Reading a nanobody interface on a LysR family regulator

The target is a bacterial transcriptional regulator of the LysR family, and the sequence used here may cover only one domain. The site is a mostly helical surface, drawn from both ends of this chain, that mixes hydrophobic and polar side chains.

Target sequence: MRLRYIELFHAVLSTGSLTGAANLLNISQPAASKALQQAESHLGFPLFSRVRGRLQPTQQALLMRHHIDRIMQEMYDLQRLSANITRPE

Starting nanobody: QVQLVESGGGLVQAGGSLRLSCAASRRTSYLDIMAWFRQAPGKEREFVAKINWKDGSTTYGDSVKGRFTISRDKGKNTVYLQMDSLKPEDTAVYYCAAVYYYPYGDVGVTKVYWGQGTQVTVSS

Here is the predicted structure of the unmutated complex.
């Protein structure tokens, strides 16, 4: 499981589209689409499905969401702590 | 915590103009992108525009190209959206987003913060 896949999942959830997620992550839409397919292949289940042309999170993705949110928060906290330890004031 | 403060929304006649602003409370070198999204009732949130914070390069959604201009003032840590030639279909809540990127070796961490939104209503 790569952190980039988790970031992509959150970006699609918050923007409502793969195009919006690509813009937030500053990557091309084809790169975002490939990363999503790779994430779903690694997991063995889809993260999103199309319902009447709209991307919606799957039930499996929703069950994982709480753990994903905690991982993201801990990574933010660790990187902020690391920066504070090494920066002179 | 990063707080985003949006302003500039309101009611305007079709063909009119509005300027939105959004100030990010944390001034840090990790700010990567600021962007605008919008959401009309019953519709998906739609990308409007983004600006890369360091080099100022811009990207626009197809529905707003040529009518909207995104810009930044790095000194005020603020992004702006100039909206011209407004149409009734531009009616939505407009959300500011700030994207922070924290590099960590080969693994970077992206944190996205959202504003509470500001209503733009374009009457015919």
């Amino acid at each position: 499981m790569r952190l980039r896949y988790i970031e992509l999942f959150h970006a699609v959830l918050s923007t409502g589209s793969l195009t919006g997620a690509a813009n937030l992550l500053n990557i091309s839409q084809p790169a975002a689409s490939k990363a999503l397919q790779q994430a779903e292949s690694h997991l063995g289940f889809p993260l999103f499905s199309r319902v009447r042309g709209r991307l919606q999170p799957t039930q499996q993705a929703l069950l994982m969401r709480h753990h994903i949110d905690r991982i993201m928060q801990e990574m933010y906290d660790l990187q902020r702590l690391s920066a504070n330890i090494t920066r002179p004031e | 915590q990063v707080q985003l403060v949006e302003s500039g929304g309101g009611l305007v006649q079709a063909g009119g103009s509005l300027r939105l602003s959004c100030a990010a409370s944390r001034r840090t070198s990790y700010l990567d992108i600021m962007a605008w999204f919008r959401q009309a009732p019953g519709k998906e949130r739609e990308f409007v525009a983004k600006i890369n914070w360091k080099d100022g390069s811009t990207t626009y959604g197809d529905s707003v190209k040529g009518r909207f201009t995104i810009s930044r003032d790095k000194g005020k840590n603020t992004v702006y959206l100039q909206m011209d030639s407004l149409k009734p279909e531009d009616t939505a809540v407009y959300y500011c987003a700030a994207v922070y990127y924290y590099p960590y070796g080969d693994v970077g961490v992206t944190k996205v913060y959202w504003g509470q939104g500001t209503q733009v209503t374009v009457s015919s």

All structures and outcomes here are computed rather than measured, with each mutation judged by how a structure prediction model rates the interface. Numbering runs sequentially along each chain and follows no antibody scheme.

At the start, the nanobody's framework residues Phe37 and Trp114 cover the target's Thr15 and Leu24, its CDR2 residue Lys50 hydrogen-bonds to the target's Asn23 and Asn26, and its CDR3 loop lies against the target's Tyr76 and Gln79. Each variant is built on and compared with the reference, the best design so far. Mutations are always in the nanobody, and the residues they contact belong to the target.

We begin with Ile33Arg in CDR1 and Lys111Trp in CDR3, where the original residues rest on the target's Asn26 and Tyr76 respectively. The variant comes out behind in the prediction and is dropped. The model cannot place it reliably, so neither large side chain can be singled out.

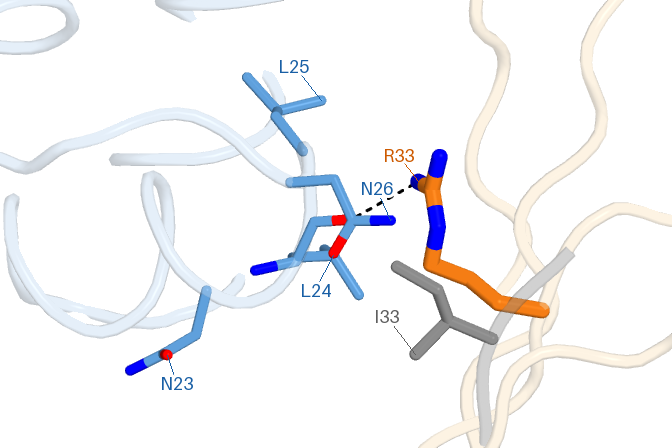
Ile33Arg near the target's Leu24 and Asn26, with the old side chain gray, the new one orange and target residues blue. Dashes in these pictures mark polar contacts in a single prediction; the text follows the consensus of the predictions, so the two can differ.

Gly105Asn and Thr110Pro both alter CDR3. The glycine has no stable partner, while the threonine touches Leu25 and hydrogen-bonds through its backbone to Glu7 and Tyr76. Predicted affinity is about the same, and the reference stays. Asn105 grazes Gln79, and Pro110, lacking an amide hydrogen, simply leans on Glu7. Wider contacts by the nanobody's Tyr102 may offset the missing bonds.

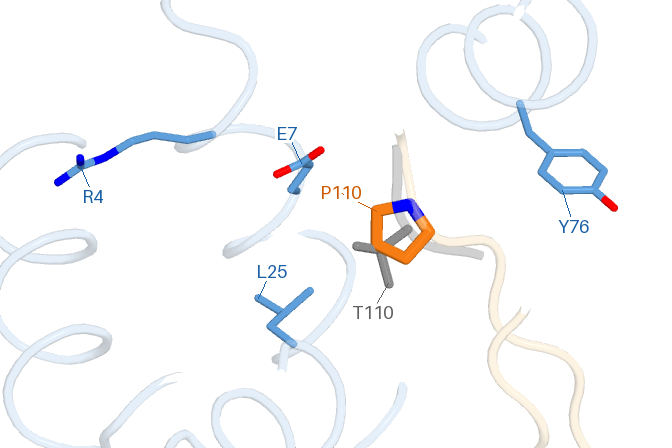
Thr110Pro with the target's Glu7, Leu25 and Tyr76.

Lys111Gln, on its own, replaces the lysine lying against Tyr76. It outperforms the starting design in silico and becomes the reference. Glutamine keeps that contact, and the nanobody's Ile33 now also reaches Leu24. A neutral side chain may be easier to shield from water here than a charged one.

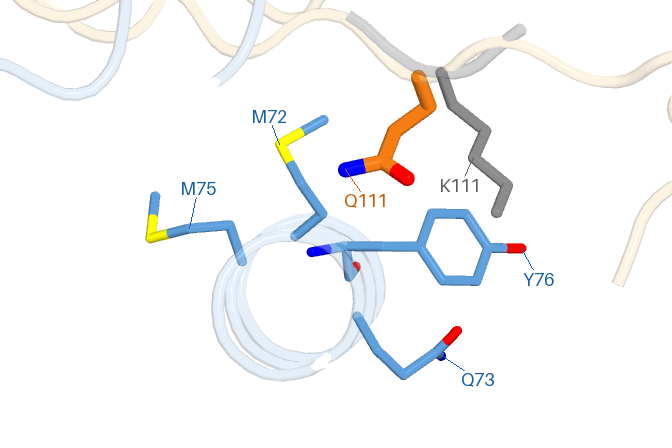
Lys111Gln with the target's Met75 and Tyr76.

Ile33Thr, Thr110Tyr and Gln111Tyr come together. Ile33 touches Leu24 and Asn26, Thr110 meets Glu7 and Leu25, and Gln111 sits on Tyr76. By the model, this variant is far less likely to bind, and no dependable pose emerges. Adjacent tyrosines may crowd the loop, though the mutation at 33 could also contribute.

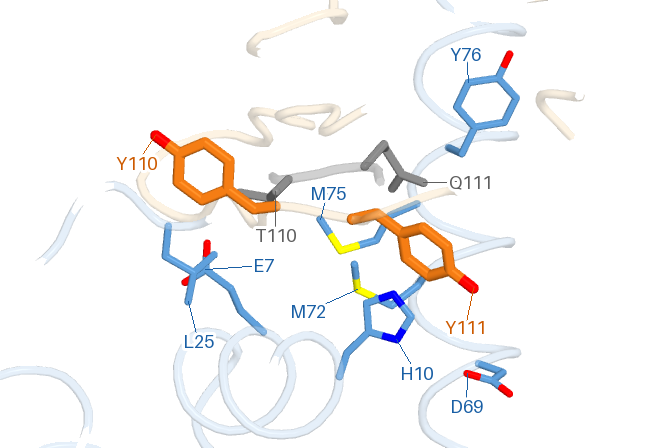
Thr110Tyr and Gln111Tyr near the target's Glu7, Leu25 and Tyr76.

The same Thr110Tyr and Gln111Tyr are now joined by Tyr104Ser, at a CDR3 residue that only brushes Gln79 and Ser82. Predicted affinity is much lower, again with no reliable placement. Suspicion falls on the tyrosine pair that both variants share.

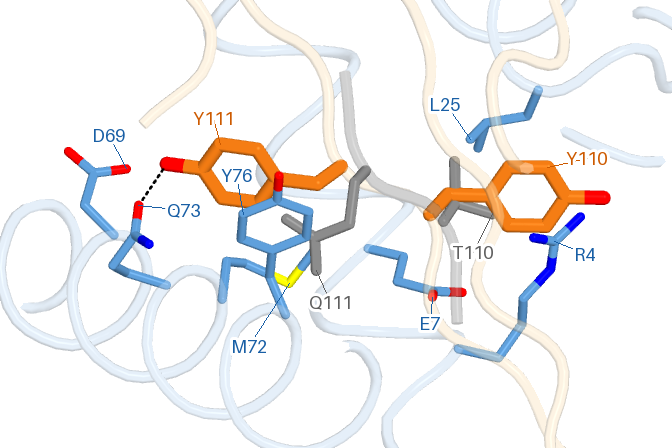
Thr110Tyr and Gln111Tyr near the target's Glu7, Met72 and Tyr76.

Another variant combines Thr110Tyr and Gln111Phe, over Glu7, Leu25 and Tyr76, with Tyr30Arg at a CDR1 position that has no steady contact. It underperforms in silico. Arg30 finds no partner, Tyr110 keeps the threonine's contacts, and Phe111 spreads across Met75, Tyr76 and Gln79, while the nanobody's Ile33 leaves Leu24. Extra bulk may shift the binder, so broader local contact need not help.

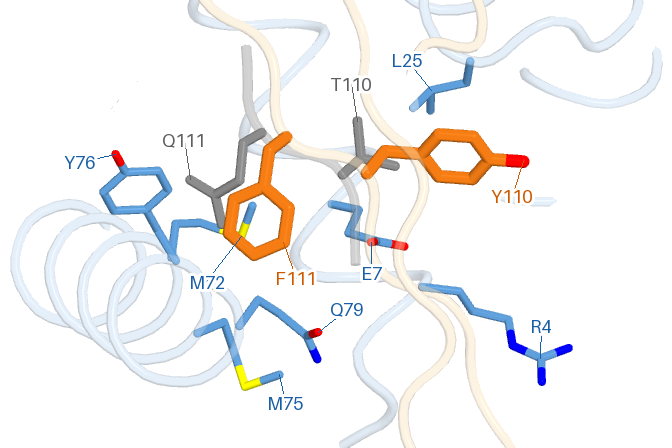
Thr110Tyr and Gln111Phe with the target's Glu7, Met75, Tyr76 and Gln79.

Thr59Asp changes a CDR2 residue that skims Asn23, and Tyr113Leu a CDR3 residue resting on Tyr76. The pair falls behind in the prediction. Asp59 remains peripheral, Leu113 loses the target, and Ile33 again parts from Leu24. Reduced packing is a plausible cause.

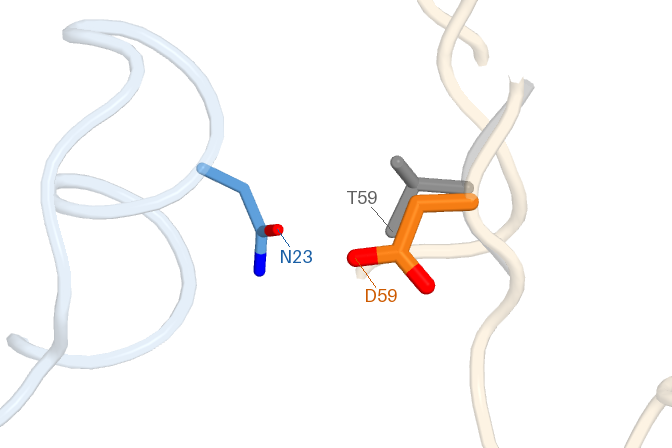
Thr59Asp beside the target's Asn23.

Next come Arg26Tyr, Tyr104Gln and Gly108Asp. The nanobody's Arg26 lies near the like-charged Arg80, Tyr104 brushes Gln79 and Ser82, and Gly108 grazes Leu3 and Glu7. Predicted affinity is lower. Tyr26 makes only light contact and Gln104 hydrogen-bonds to Gln79, but the nanobody's Val109 slips off Met75. Asp108 puts a negative charge near Glu7, which may outweigh the gains.

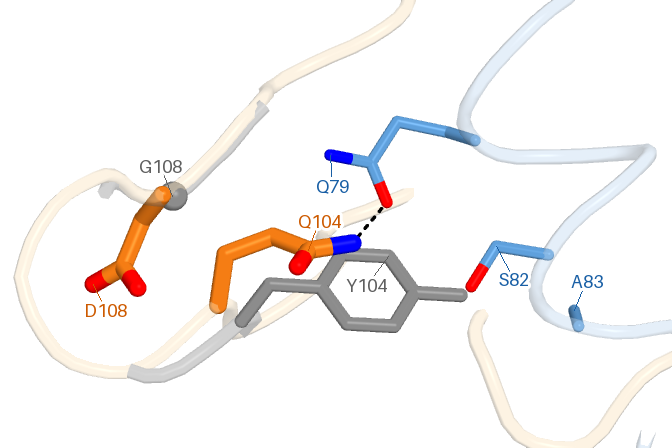
Tyr104Gln and Gly108Asp, with the target's Gln79, Ser82 and Ala83.

Gly108Asp, at that same light contact, is paired with Tyr102Asp, which removes a CDR3 ring lying on Gln79. The model rates this variant less likely to bind. Asp102 touches Ala83 and forms a salt bridge with Arg87, and Asp108 grazes Leu3 and Gln79, but the nanobody's Ile33 and Val112 both lose Leu24. The salt bridge seems a poor trade for that hydrophobic cover.

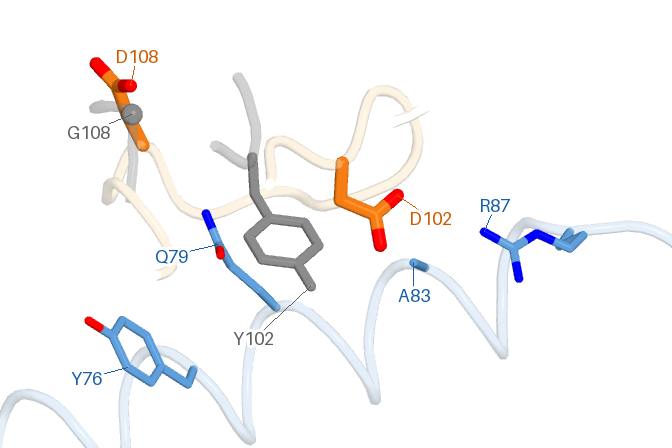
Tyr102Asp and Gly108Asp, with the target's Gln79, Ala83 and Arg87.

Ile33Leu, Thr110Ser and Val112Ile act around one patch: Ile33 touches Leu24 and Asn26, Thr110 meets Glu7 and Leu25, and Val112 rests on Leu24. The variant comes out far ahead in the prediction and becomes the reference. Leu33 stays on Leu24, Ser110 bonds through its backbone to Glu7 and Tyr76, and Ile112 covers Ala11 and Leu24 while adding a backbone bond to Tyr76. Fuller hydrophobic packing beside a smaller residue at 110 probably seats the loop better, although the credit cannot be divided.

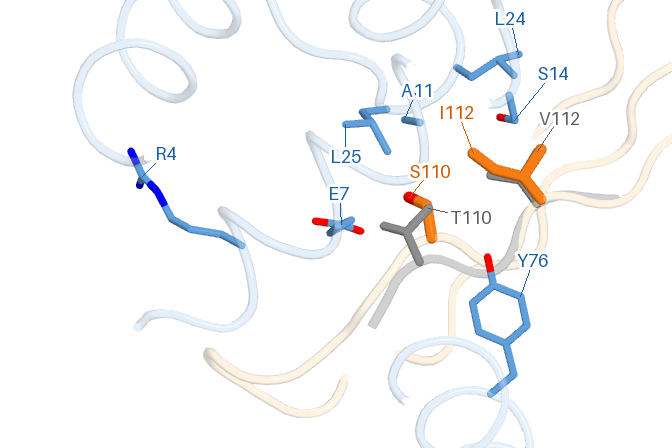
Thr110Ser and Val112Ile with the target's Glu7, Ala11, Leu24 and Tyr76.

Asn52Tyr replaces a CDR2 residue that hydrogen-bonds to the target's Asn26, and Ser110Gly replaces the serine bonded to Glu7 and Tyr76. Predicted affinity is much lower. Tyr52 has no stable contact, Gly110 retains only the Glu7 bond, and Leu33 comes off Leu24. Both the lost polar bonds and a more flexible loop could matter.

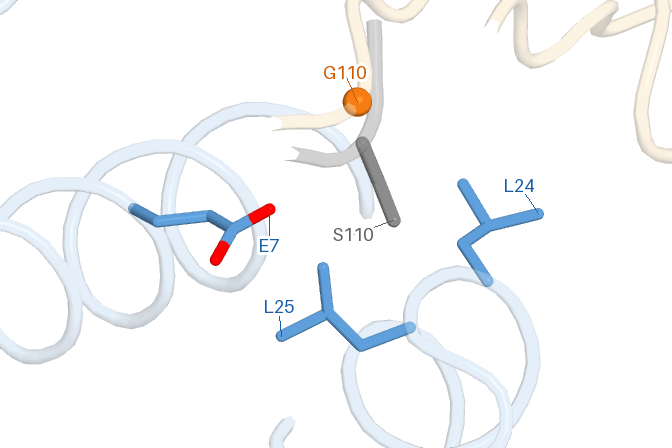
Ser110Gly with the target's Glu7, Leu24 and Leu25.

Ser29Phe and Tyr104Phe each remove a hydroxyl. Ser29, in CDR1, hydrogen-bonds to Arg87, while Tyr104 now lies on Gln79 and Ser82 and bonds to the Gln79 backbone. This variant outperforms the reference in silico and takes its place. Phe29 hardly meets Arg87, whereas Phe104 extends its packing to Leu78. A nonpolar ring may suit that leucine better, though neither mutation is tested alone.

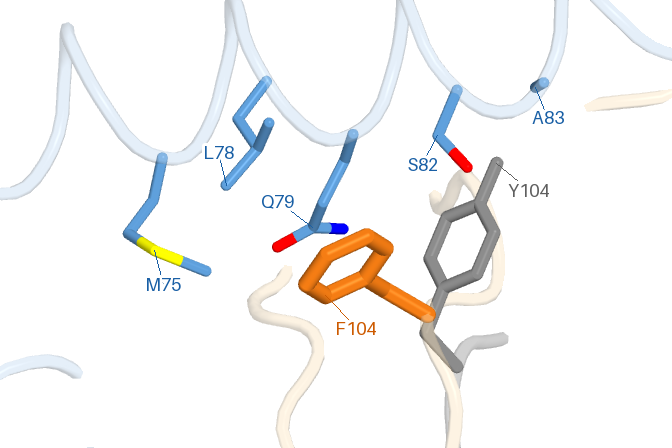
Tyr104Phe with the target's Leu78, Gln79 and Ser82.

Arg26Asn removes the charge near Arg80, and Tyr102Phe alters a ring that covers Gln79, Arg80 and Ala83, at a position whose backbone bonds to Gln79. The result is behind in the prediction. The new asparagine grazes Tyr76, and Phe102 keeps the bond but trades Ala83 for Tyr76. The nanobody's Glu44 and Arg45 lose contacts with Leu55 and Thr15, hinting that the whole binder shifts.

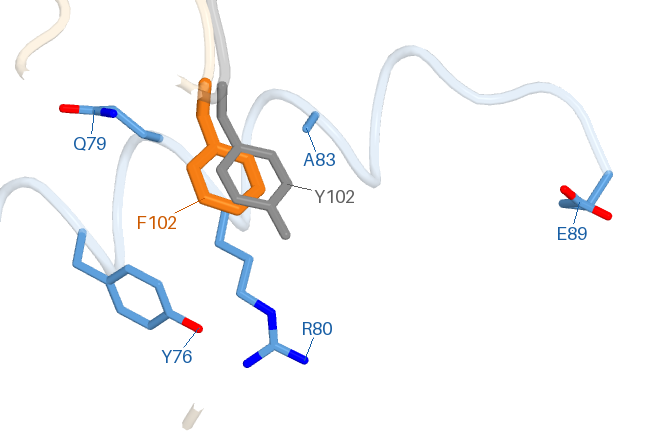
Tyr102Phe with the target's Tyr76, Gln79, Arg80 and Ala83.

Tyr102Asn changes that ring again, together with Val109Thr, where valine nestles among Leu3, Glu7, Met72 and Tyr76 and bonds through its backbone to Gln79. Binding is far less likely, by the model. Asn102 touches only Gln79, Thr109 meets Leu3 and Met75, and both backbone bonds disappear. New polar contacts elsewhere apparently cannot replace the lost packing.

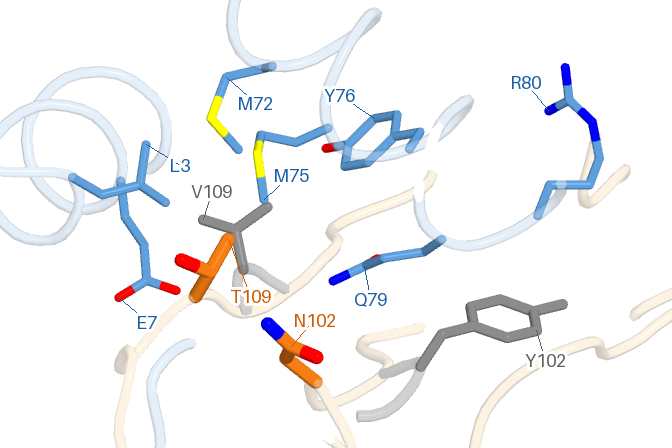
Val109Thr and Tyr102Asn with the target's Leu3, Met72, Tyr76 and Gln79.

Thr28Val, at a CDR1 residue grazing Glu89, accompanies Ser110Gly, at the backbone bond to Glu7. The variant underperforms by a wide margin in silico. Val28 has no steady partner and Gly110 keeps its bond, but Tyr102 loses its bond to Gln79. Glycine at 110 features in both this loss and an earlier large one, suggesting that it loosens the loop.

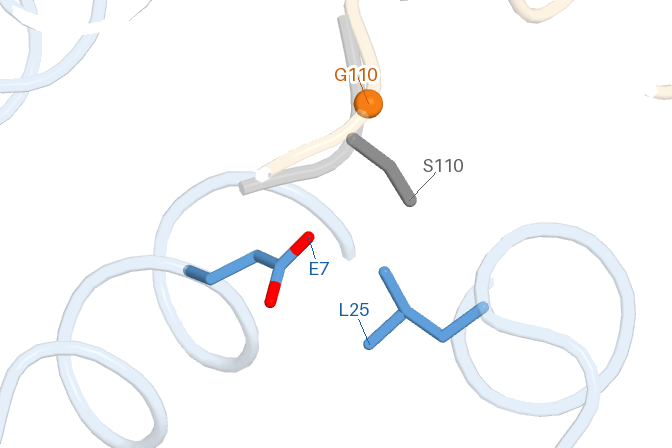
Ser110Gly with the target's Glu7 and Leu25.

Leu33Tyr alone replaces the leucine on Leu24. Predicted affinity falls sharply. The tyrosine leaves Leu24 and hydrogen-bonds to the target's Asn26, while the nanobody's Asn52 loses its own bond there and Ile112 loses its bond to Tyr76. The large polar ring seems to displace a useful partner while abandoning the hydrophobic patch.

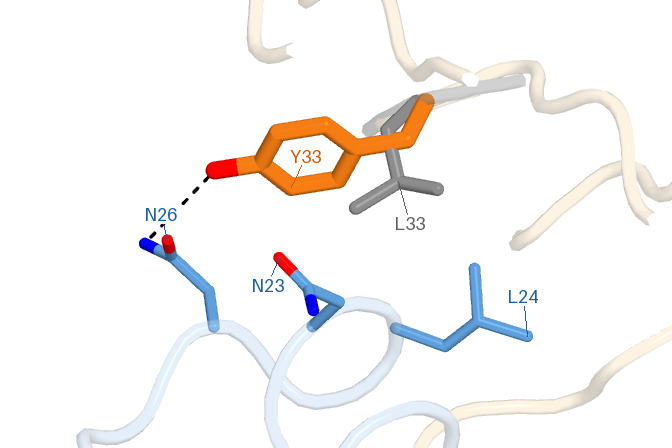
Leu33Tyr with the target's Asn23, Leu24 and Asn26.

Val99Ser, Gln111Tyr and Ile112Val all lie in CDR3. Val99 touches Leu24, Gln111 rests on Tyr76 and bonds to its backbone and to Arg80, and Ile112 covers Ala11 and Leu24 and bonds to Tyr76. This variant comes out far behind in the prediction, without a trustworthy pose. Thinner cover on Leu24 and a ring at 111 are both plausible causes.

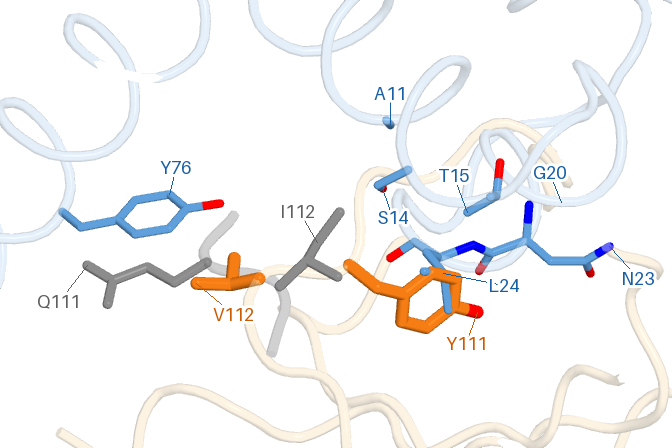
Ile112Val and Gln111Tyr laid onto the reference pose, with the target's Ala11, Leu24 and Tyr76.

Val109Ala trims the valine that sits among Leu3, Glu7, Met72 and Tyr76. The model finds binding less likely. Alanine keeps Leu3, Glu7 and the backbone bond to Gln79 but no longer reaches Met72 or Tyr76, and Gln111 and Ile112 lose hydrogen bonds to Tyr76. Valine probably fills this space and steadies its neighbors.

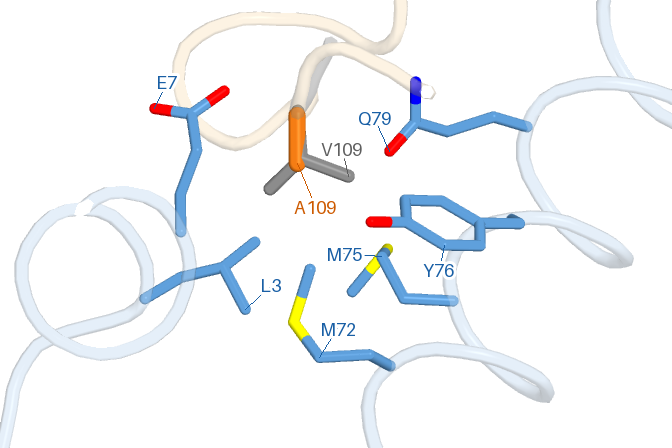
Val109Ala with the target's Leu3, Glu7, Met72 and Tyr76.

The best design overall carries Ser29Phe, Ile33Leu, Tyr104Phe, Thr110Ser, Lys111Gln and Val112Ile. Its predicted affinity is far higher than the starting design's, and its interface is modelled with confidence.

Final nanobody: QVQLVESGGGLVQAGGSLRLSCAASRRTFYLDLMAWFRQAPGKEREFVAKINWKDGSTTYGDSVKGRFTISRDKGKNTVYLQMDSLKPEDTAVYYCAAVYYYPFGDVGVSQIYWGQGTQVTVSS

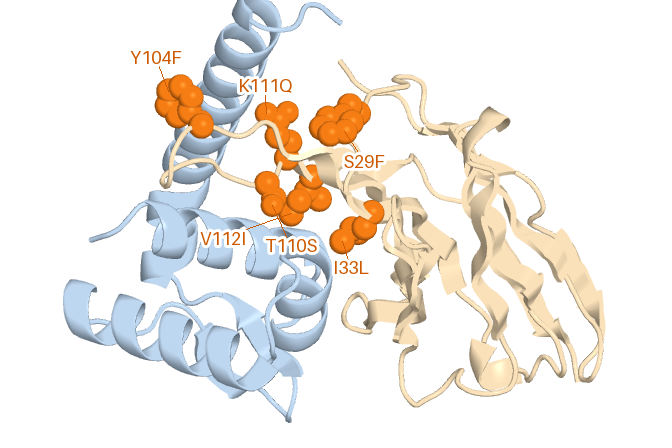
The final complex, with the target pale blue, the nanobody pale orange and the side chains that differ from the start as orange spheres.

The predictions favor a binder that covers the target's Leu24 with hydrophobic side chains: Leu33, Val99 and Ile112, alongside the framework's Phe37 and Trp114. At the polar edge, the nanobody's Lys50 and Asn52 supply hydrogen bonds to the target's Asn26. Along the target helix from Met72 to Ala83, they favor tyrosine at 102, phenylalanine at 104, valine at 109 and neutral glutamine at 111, with a small serine at 110 bonding through its backbone to Glu7.

They disfavor tyrosine at 33 and alanine at 109, each tested alone. On evidence from combined mutations, they also disfavor glycine or tyrosine at 110, aromatic rings at 111, aspartate at 108 and small polar residues at 102. In these models, a new hydrogen bond or salt bridge does not make up for uncovering Leu24.